# A nanobody against an HPr family phosphocarrier protein

The binder covers a largely hydrophobic patch of helix surface, bordered by polar loop residues, on an HPr family phosphocarrier protein from Lentisphaerota. All structures and binding effects here come from computation rather than measurement.

Target: MASKTVTIQNPHGIHVRPAMLIVKATQGYSGTITVCRPGETEINLNSALALMALALRLGDTVTVCVNGPDEKQKCNEISELIASKFDFPDT

Starting nanobody: QVQLVESGGGLVQAGGSLRLSCAASGITLSDVSVGWYRQAPGKERELVAGIVVVNGKIYYADSVKGRFTISRDNAKNTVYLQMNSLKPEDTAVYYCAALDEYTTLRAYWGQGTQVTVSS

Co-folded model of the target and the binder:
């Protein structure tokens, strides 16, 4: 298992467009990828709706956990994406 | 062409109830994730409630848990939001959304329905 904690950098948080792009990056991975807020129950990162339910906003922290093939590299990949600036309008 | 049409909004006193409906055409709601979002003036649009297509799991914003219930009638291709114990803080434009999370990565939005809760 690999894990990494990152801070949300997107000014409008993880809304529909960022959430869908993040989940797209998990498609085809044979292992498991979960996310959680500190001290909260993990959710499987296989639905943008589930990710949006965390209500992640600018400055919030989230922990990414990956269990499977090349888990360290995959964990870094997904963590960097979650912490990126997506620069989409809120539409 | 995909069309989502919300109805059921209006003015209601605090403590009251409203039922929002979202009728879809051009898309089958049982094939996509569906949800209700709201946006108050000067605030970010936020998820209120949603149904995930792949497993049927339902999510609610913490601020509405126990007061709001999302449901779907597949025969009518319609999703509902039952809103009970309404508070002035629930005042917003409510949007229905259909999310094709796995194929097209497209989100379809209705035009919104205003909900105003007076104290």
């Amino acid at each position: 298992m690999a894990s990494k904690t990152v801070t949300i950098q997107n000014p409008h948080g993880i809304h529909v467009r960022p959430a869908m792009l993040i989940v797209k990056a998990t498609q085809g991975y044979s292992g498991t990828i979960t996310v959680c807020r500190p001290g909260e129950t993990e959710i499987n990162l296989n639905s943008a709706l589930a990710l949006m339910a965390l209500a992640l906003r600018l400055g919030d922290t989230v922990t990414v956990c990956v269990n499977g093939p090349d888990e360290k590299q995959k964990c870094n990949e997904i963590s960097e994406l979650i912490a990126s600036k997506f620069d989409f309008p809120d539409t | 062409q995909v069309q989502l049409v919300e109805s059921g909004g209006g003015l209601v006193q605090a403590g009251g109830s409203l039922r929002l409906s979202c009728a879809a055409s051009g898309i089958t709601l049982s094939d996509v994730s569906v949800g209700w979002y709201r946006q108050a003036p000067g605030k970010e649009r936020e998820l209120v409630a949603g149904i995930v297509v792949v497993n049927g799991k339902i999510y609610y914003a913490d601020s509405v848990k126990g007061r709001f219930t999302i449901s779907r009638d597949n025969a009518k291709n319609t999703v509902y939001l039952q809103m009970n114990s309404l508070k002035p803080e629930d005042t917003a434009v409510y949007y229905c959304a259909a999310l094709d999370e796995y194929t097209t990565l497209r989100a379809y939005w209705g035009q919104g329905t205003q909900v105003t809760v007076s104290s």

Numbering runs sequentially along each chain, not by an antibody scheme. Every replacement is in the binder, and each design is compared with the reference, the best design so far.

## CDR3 and CDR1

Problem: With L99R and Y102L, does the binder become less sticky toward the target?

Solution: Yes, far less sticky by prediction, with no reliable pose. In CDR3, L99 grazes target V16, L49 and M52, while Y102 hydrogen-bonds to the target's N46 backbone. Arginine may suit those greasy neighbours poorly, but this pair cannot separate the effects.

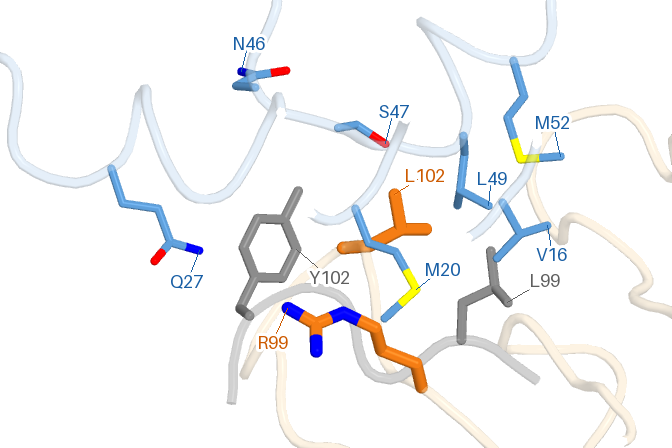
L99R and Y102L near target V16, N46, L49 and M52, with old side chains gray, new ones orange and target residues blue. Here and below, any dashes link polar atoms that lie close in one sampled model; the description keeps to bonds found in a majority of the models.

Problem: Do D100Y and Y102L impair binding?

Solution: Yes, predicted binding is badly impaired, and no convincing complex emerges. Binder D100 only brushes target M20, so a ring may not fit there, although Y102L also removes a hydrogen-bonding group.

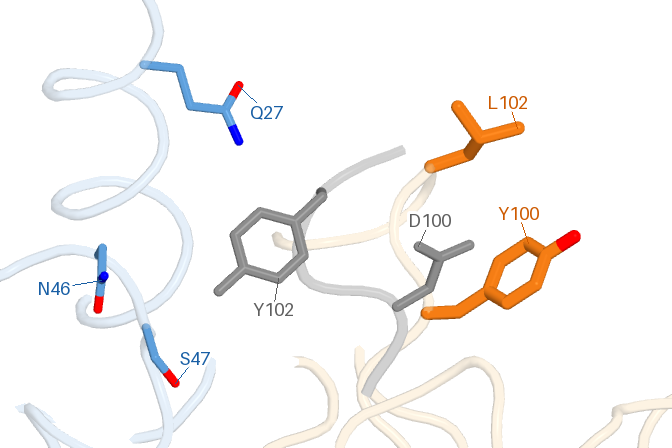
D100Y and Y102L laid onto the earlier pose, with target Q27, N46 and S47.

Problem: How does E101L affect recognition of the target?

Solution: Predicted recognition suffers greatly, leaving no dependable pose. Binder E101 rests against target S47 and A48, hydrogen-bonding to S47 and the A48 backbone. Leucine's side chain cannot form such bonds, which suggests that the carboxylate is an anchor.

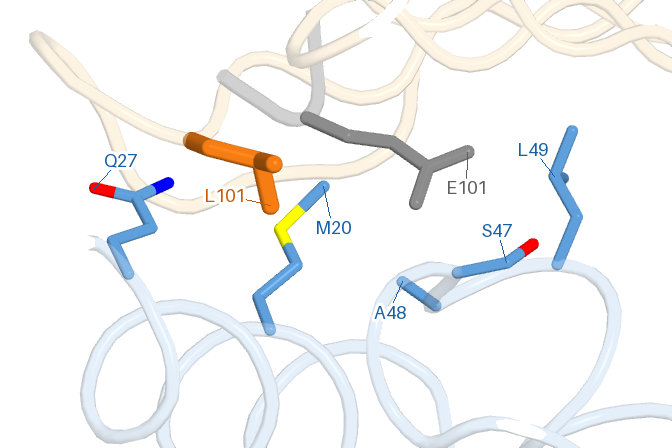
E101L beside target S47, A48 and L49.

Problem: Is the S33W variant a weaker or stronger partner?

Solution: Much weaker, the prediction says, and its placement is uncertain. S33 in CDR1 lightly touches target L49. Tryptophan could offer more hydrophobic surface, but probably lacks the room.

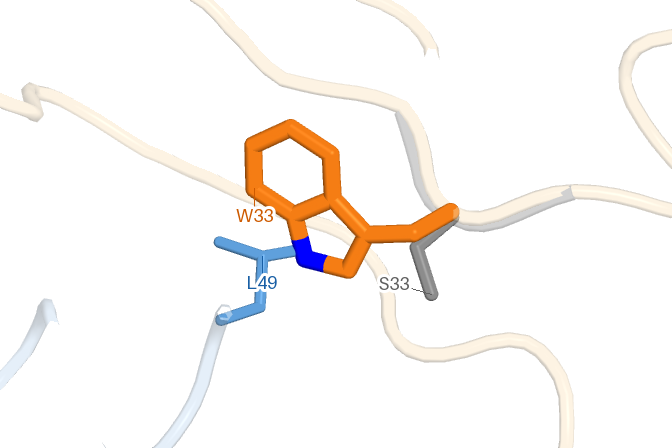
S33W laid onto the earlier pose beside target L49.

Problem: Does E101D strengthen or weaken the complex?

Solution: It weakens the modelled complex. Aspartate keeps the hydrogen bonds to target S47 and A48 but loses packing on A48. Binder Y102 also loses its bond to target N46, although binder S33 and L99 settle against target L49. Reach seems to matter as well as charge.

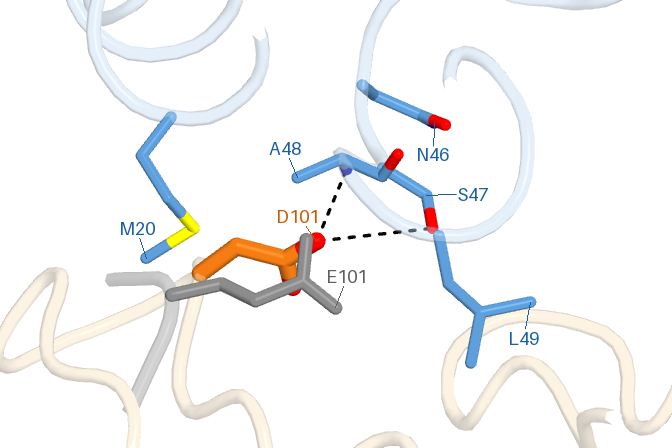
E101D with target N46, S47, A48 and L49.

Problem: With Y102S, does the binder become less sticky?

Solution: No, it is predicted to be about equally sticky. The bond to target N46 gives way to a backbone hydrogen bond with target Q27, and binder S33, L99 and E101 gain contacts with target L49. The ring looks dispensable, but the starting design remains the reference.

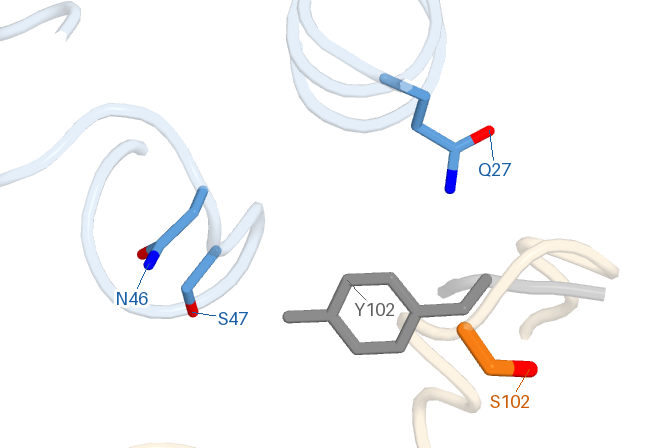
Y102S with target Q27, N46 and S47.

## CDR2 and the neighbouring loops

Problem: Do V52M and L99Y impair binding?

Solution: Yes, severely in the prediction, which finds no trustworthy pose. V52 in CDR2 lies against target S47 and L49, and binder L99 also borders L49. Either larger side chain could crowd that leucine.

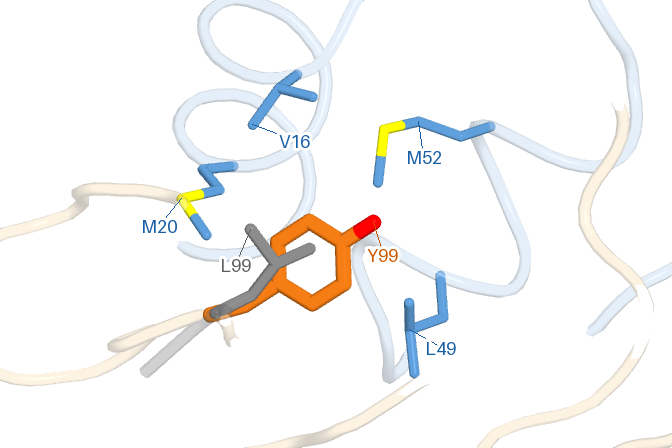
L99Y among target V16, M20, L49 and M52.

Problem: What do S33F, Y59L and A107Y do to recognition?

Solution: Predicted recognition falls sharply, with no settled binding mode. New rings appear where binder S33 and A107 skim target L49 and V16, respectively, while the binder's Y59 ring is taken off target A50 and A53. Crowding or lost packing could be responsible.

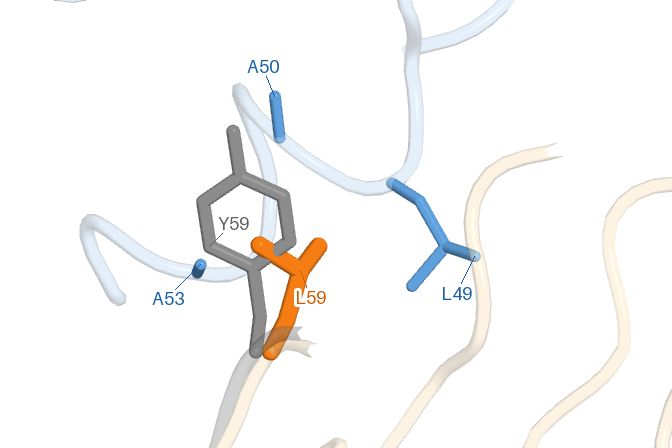
Y59L laid onto the earlier pose, with target L49, A50 and A53.

Problem: Is the variant with V52D, V53S and K57S a weaker or stronger partner?

Solution: Apparently neither, by prediction, so the reference stays. Binder D52 trades valine's packing for a hydrogen bond to target S47, while binder E101 loses its own bond to that serine, perhaps an even exchange. Binder positions 53 and 57 make no lasting contact before or after.

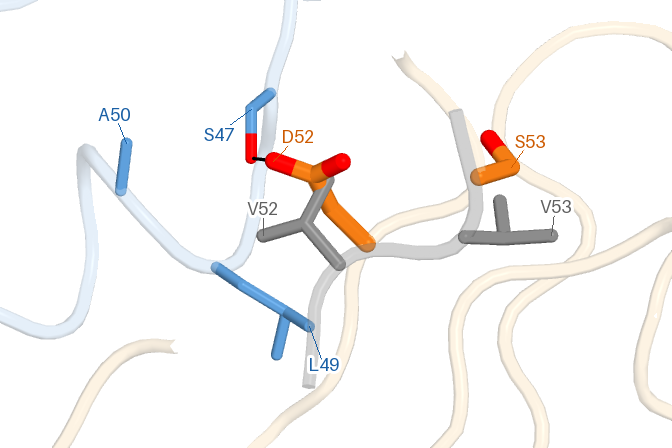
V52D and V53S near target S47, L49 and A50.

## The edge around target Q27

Problem: Do D31T and L105Y strengthen or weaken the complex?

Solution: They strengthen the modelled complex, and this becomes the reference. In CDR3, L105 packs only against target K24, whereas tyrosine spreads over V23, K24 and Q27 and hydrogen-bonds to Q27. Binder position 31 has no stable contact either way, so the ring is the likelier cause, though the pair does not prove it.

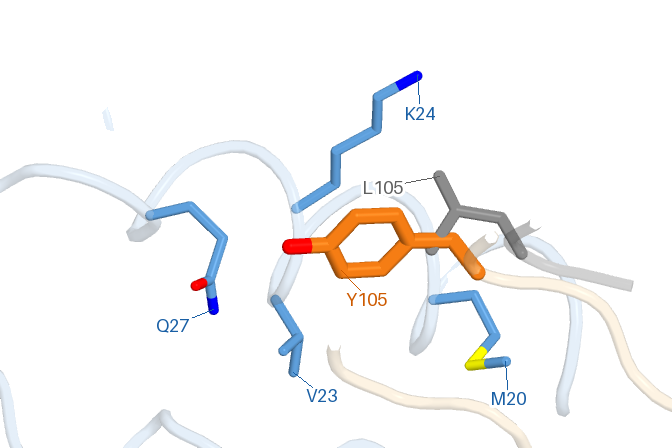
L105Y against target M20, V23, K24 and Q27.

Problem: With Y102L alone on this reference, does the binder become less sticky?

Solution: No, it is predicted to become stickier, and Y102L is carried forward. Both side chains merely graze target Q27, and binder Y105 loses its hydrogen bond there, so the contacts do not explain the gain. The result casts suspicion on L99R and D100Y in the earlier pairs, although the background differs.

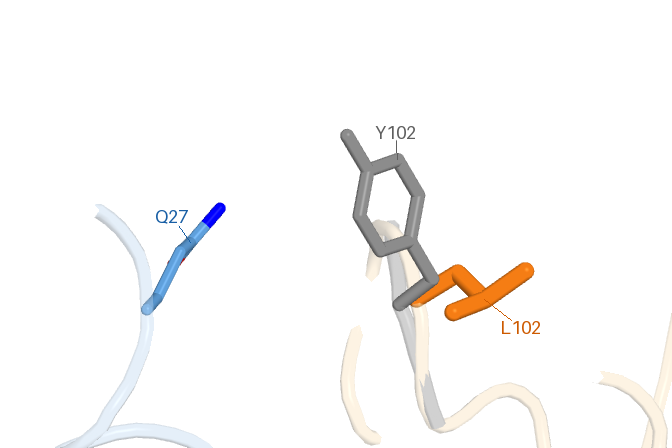
Y102L beside target Q27.

## The pocket around target L49

Problem: Do G35N and G50L impair binding?

Solution: Yes, predicted binding is heavily impaired, with no credible pose. These glycines, in CDR1 and CDR2, make slight contact with target L49. Their lack of side chains may create the hollow it occupies.

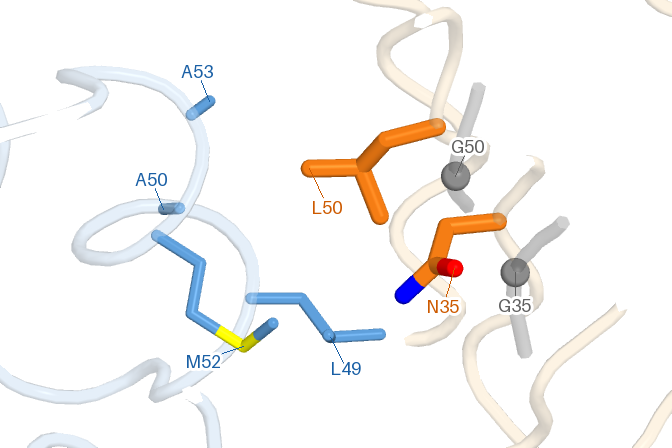
G35N and G50L near target L49, A50, M52 and A53.

Problem: How do S33D, Y59F and D100E affect recognition?

Solution: Predicted recognition suffers greatly. Binder D33 adds a hydrogen bond to target S47, F59 extends its packing to target L49, and E100 still only brushes target M20. However, binder E101 loses its bonds to target S47 and the L49 backbone, along with its packing on M20. The new aspartate may compete with this anchor, but no design isolates it.

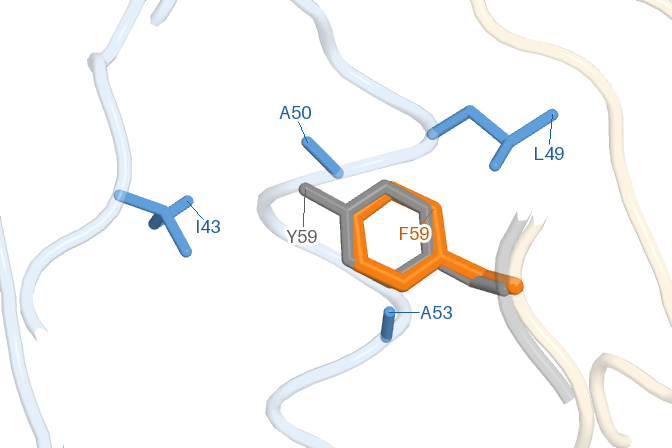
Y59F with target I43, L49, A50 and A53.

Problem: Is the variant with G35A, V52A and D100E a weaker or stronger partner?

Solution: Stronger, the prediction says, and all three replacements enter the reference. Binder positions 35 and 100 still touch the target only lightly, and A52 eases off target S47 and L49. Meanwhile binder Y59, E101 and Y105 gain packing on target L49, A48 and M20, respectively. The binder may seat more snugly, but the credit belongs to the group.

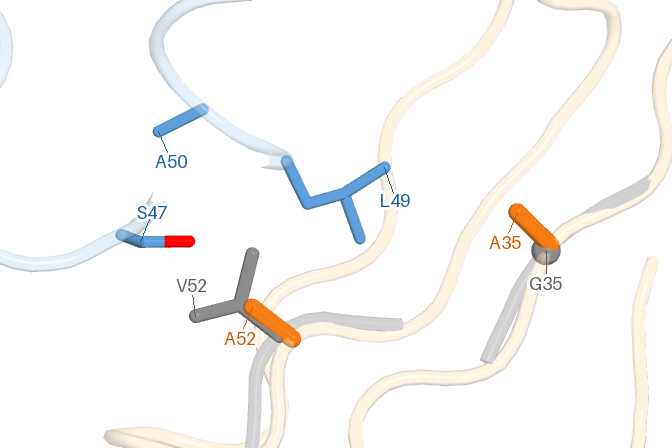
G35A and V52A around target S47, L49 and A50.

Problem: Do A35L and G50R strengthen or weaken the complex?

Solution: They greatly weaken the modelled complex, which has no reliable arrangement. Both small residues border target L49. The replacements probably fill its space, and arginine also brings charge to a hydrophobic spot.

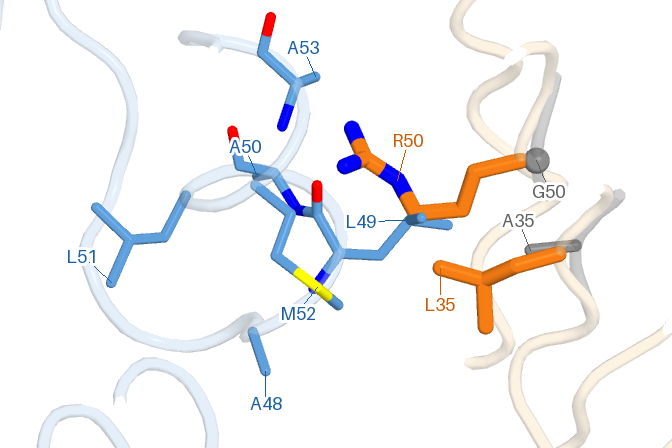
A35L and G50R laid onto the earlier pose, with target A48, L49, M52 and A53.

## The helix face and the pocket walls

Problem: With Y105L, does the binder become less sticky?

Solution: Yes, it is predicted to be less sticky. Leucine keeps target M20 and K24 but gives up V23 and Q27, and binder E101 loses its bond to target S47. This lone reversal supports the idea that tyrosine's breadth matters.

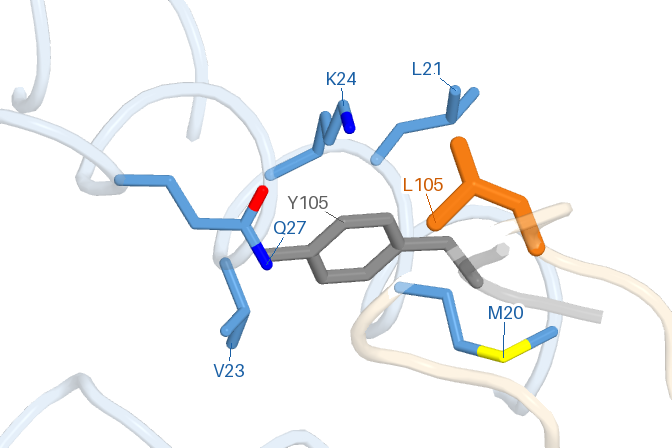
Y105L against target M20, V23, K24 and Q27.

Problem: Do V54I and Y105L together impair binding?

Solution: Yes, predicted binding is impaired. Isoleucine in CDR2 rests on target N46 just as valine does. Binder L105 reaches target L21 but again misses V23 and Q27, and binder E101 loses bonds to target S47 and L49. V54I does not appear to make up for the missing ring.

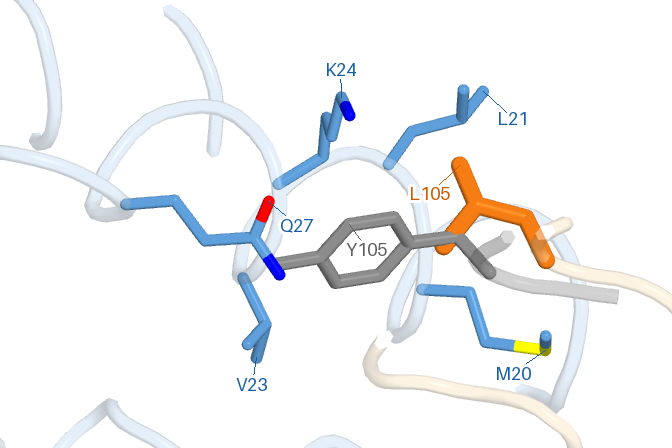
Y105L with target M20, L21, V23, K24 and Q27.

Problem: What does G50L alone do to recognition?

Solution: Predicted recognition suffers drastically, and no pose is convincing. Leucine matches the chemistry of neighbouring target L49, so the trouble is probably size. Arginine here is also part of a design with no reliable pose.

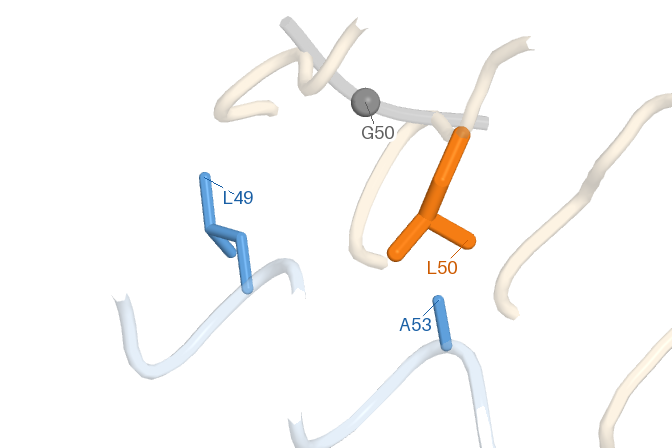
G50L beside target L49 and A53.

Problem: Is the variant with S33F, V34Y and I51F a weaker or stronger partner?

Solution: Far weaker by prediction, with no dependable pose. All three original residues only skim target L49. The rings may crowd it or disturb the nanobody's own core, and their effects cannot be separated.

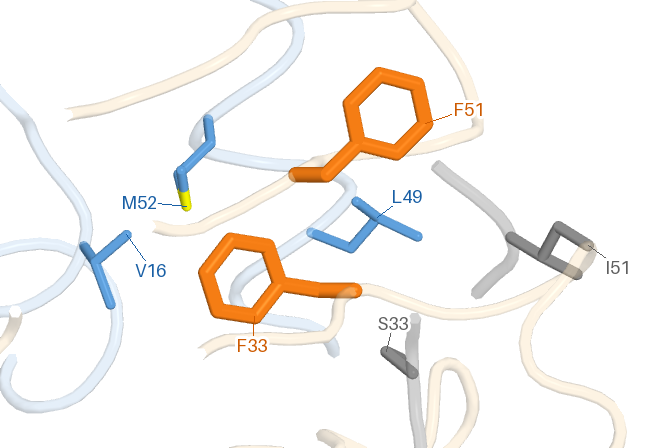
S33F and I51F near target V16, L49 and M52.

## The whole interface

The best design carries D31T, G35A, V52A, D100E, Y102L and L105Y. It is predicted to bind far better than the starting nanobody, with a confidently modelled interface.

Final sequence: QVQLVESGGGLVQAGGSLRLSCAASGITLSTVSVAWYRQAPGKERELVAGIAVVNGKIYYADSVKGRFTISRDNAKNTVYLQMNSLKPEDTAVYYCAALEELTTYRAYWGQGTQVTVSS

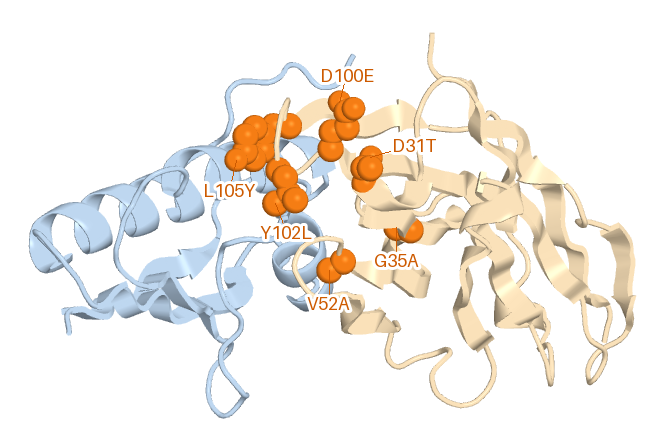
The final complex, with the target pale blue, the binder pale orange and side chains that differ from the start as orange spheres.

The predictions favor glutamate at binder position 101, hydrogen-bonding to target S47 and the backbone of A48 and L49, and a broad tyrosine at 105 across target M20, V23, K24 and Q27. Leucine at 102 is preferred to tyrosine, for unclear reasons.

The modelled hydrophobic centre, including target V16, L49, M52 and A53, is covered by binder Y37, L47, Y59, L99 and W109. At the rim, binder E44 hydrogen-bonds to target H12, and binder V54 meets target N46. The framework contacts are never varied, so their importance is untested.

Around target L49, the predictions favor leaving room: serine at binder position 33, glycine at 50, and small residues such as alanine at 35 and 52. They argue against bulk in this pocket, against shortening E101 or removing its charge, and against trading Y105 for leucine.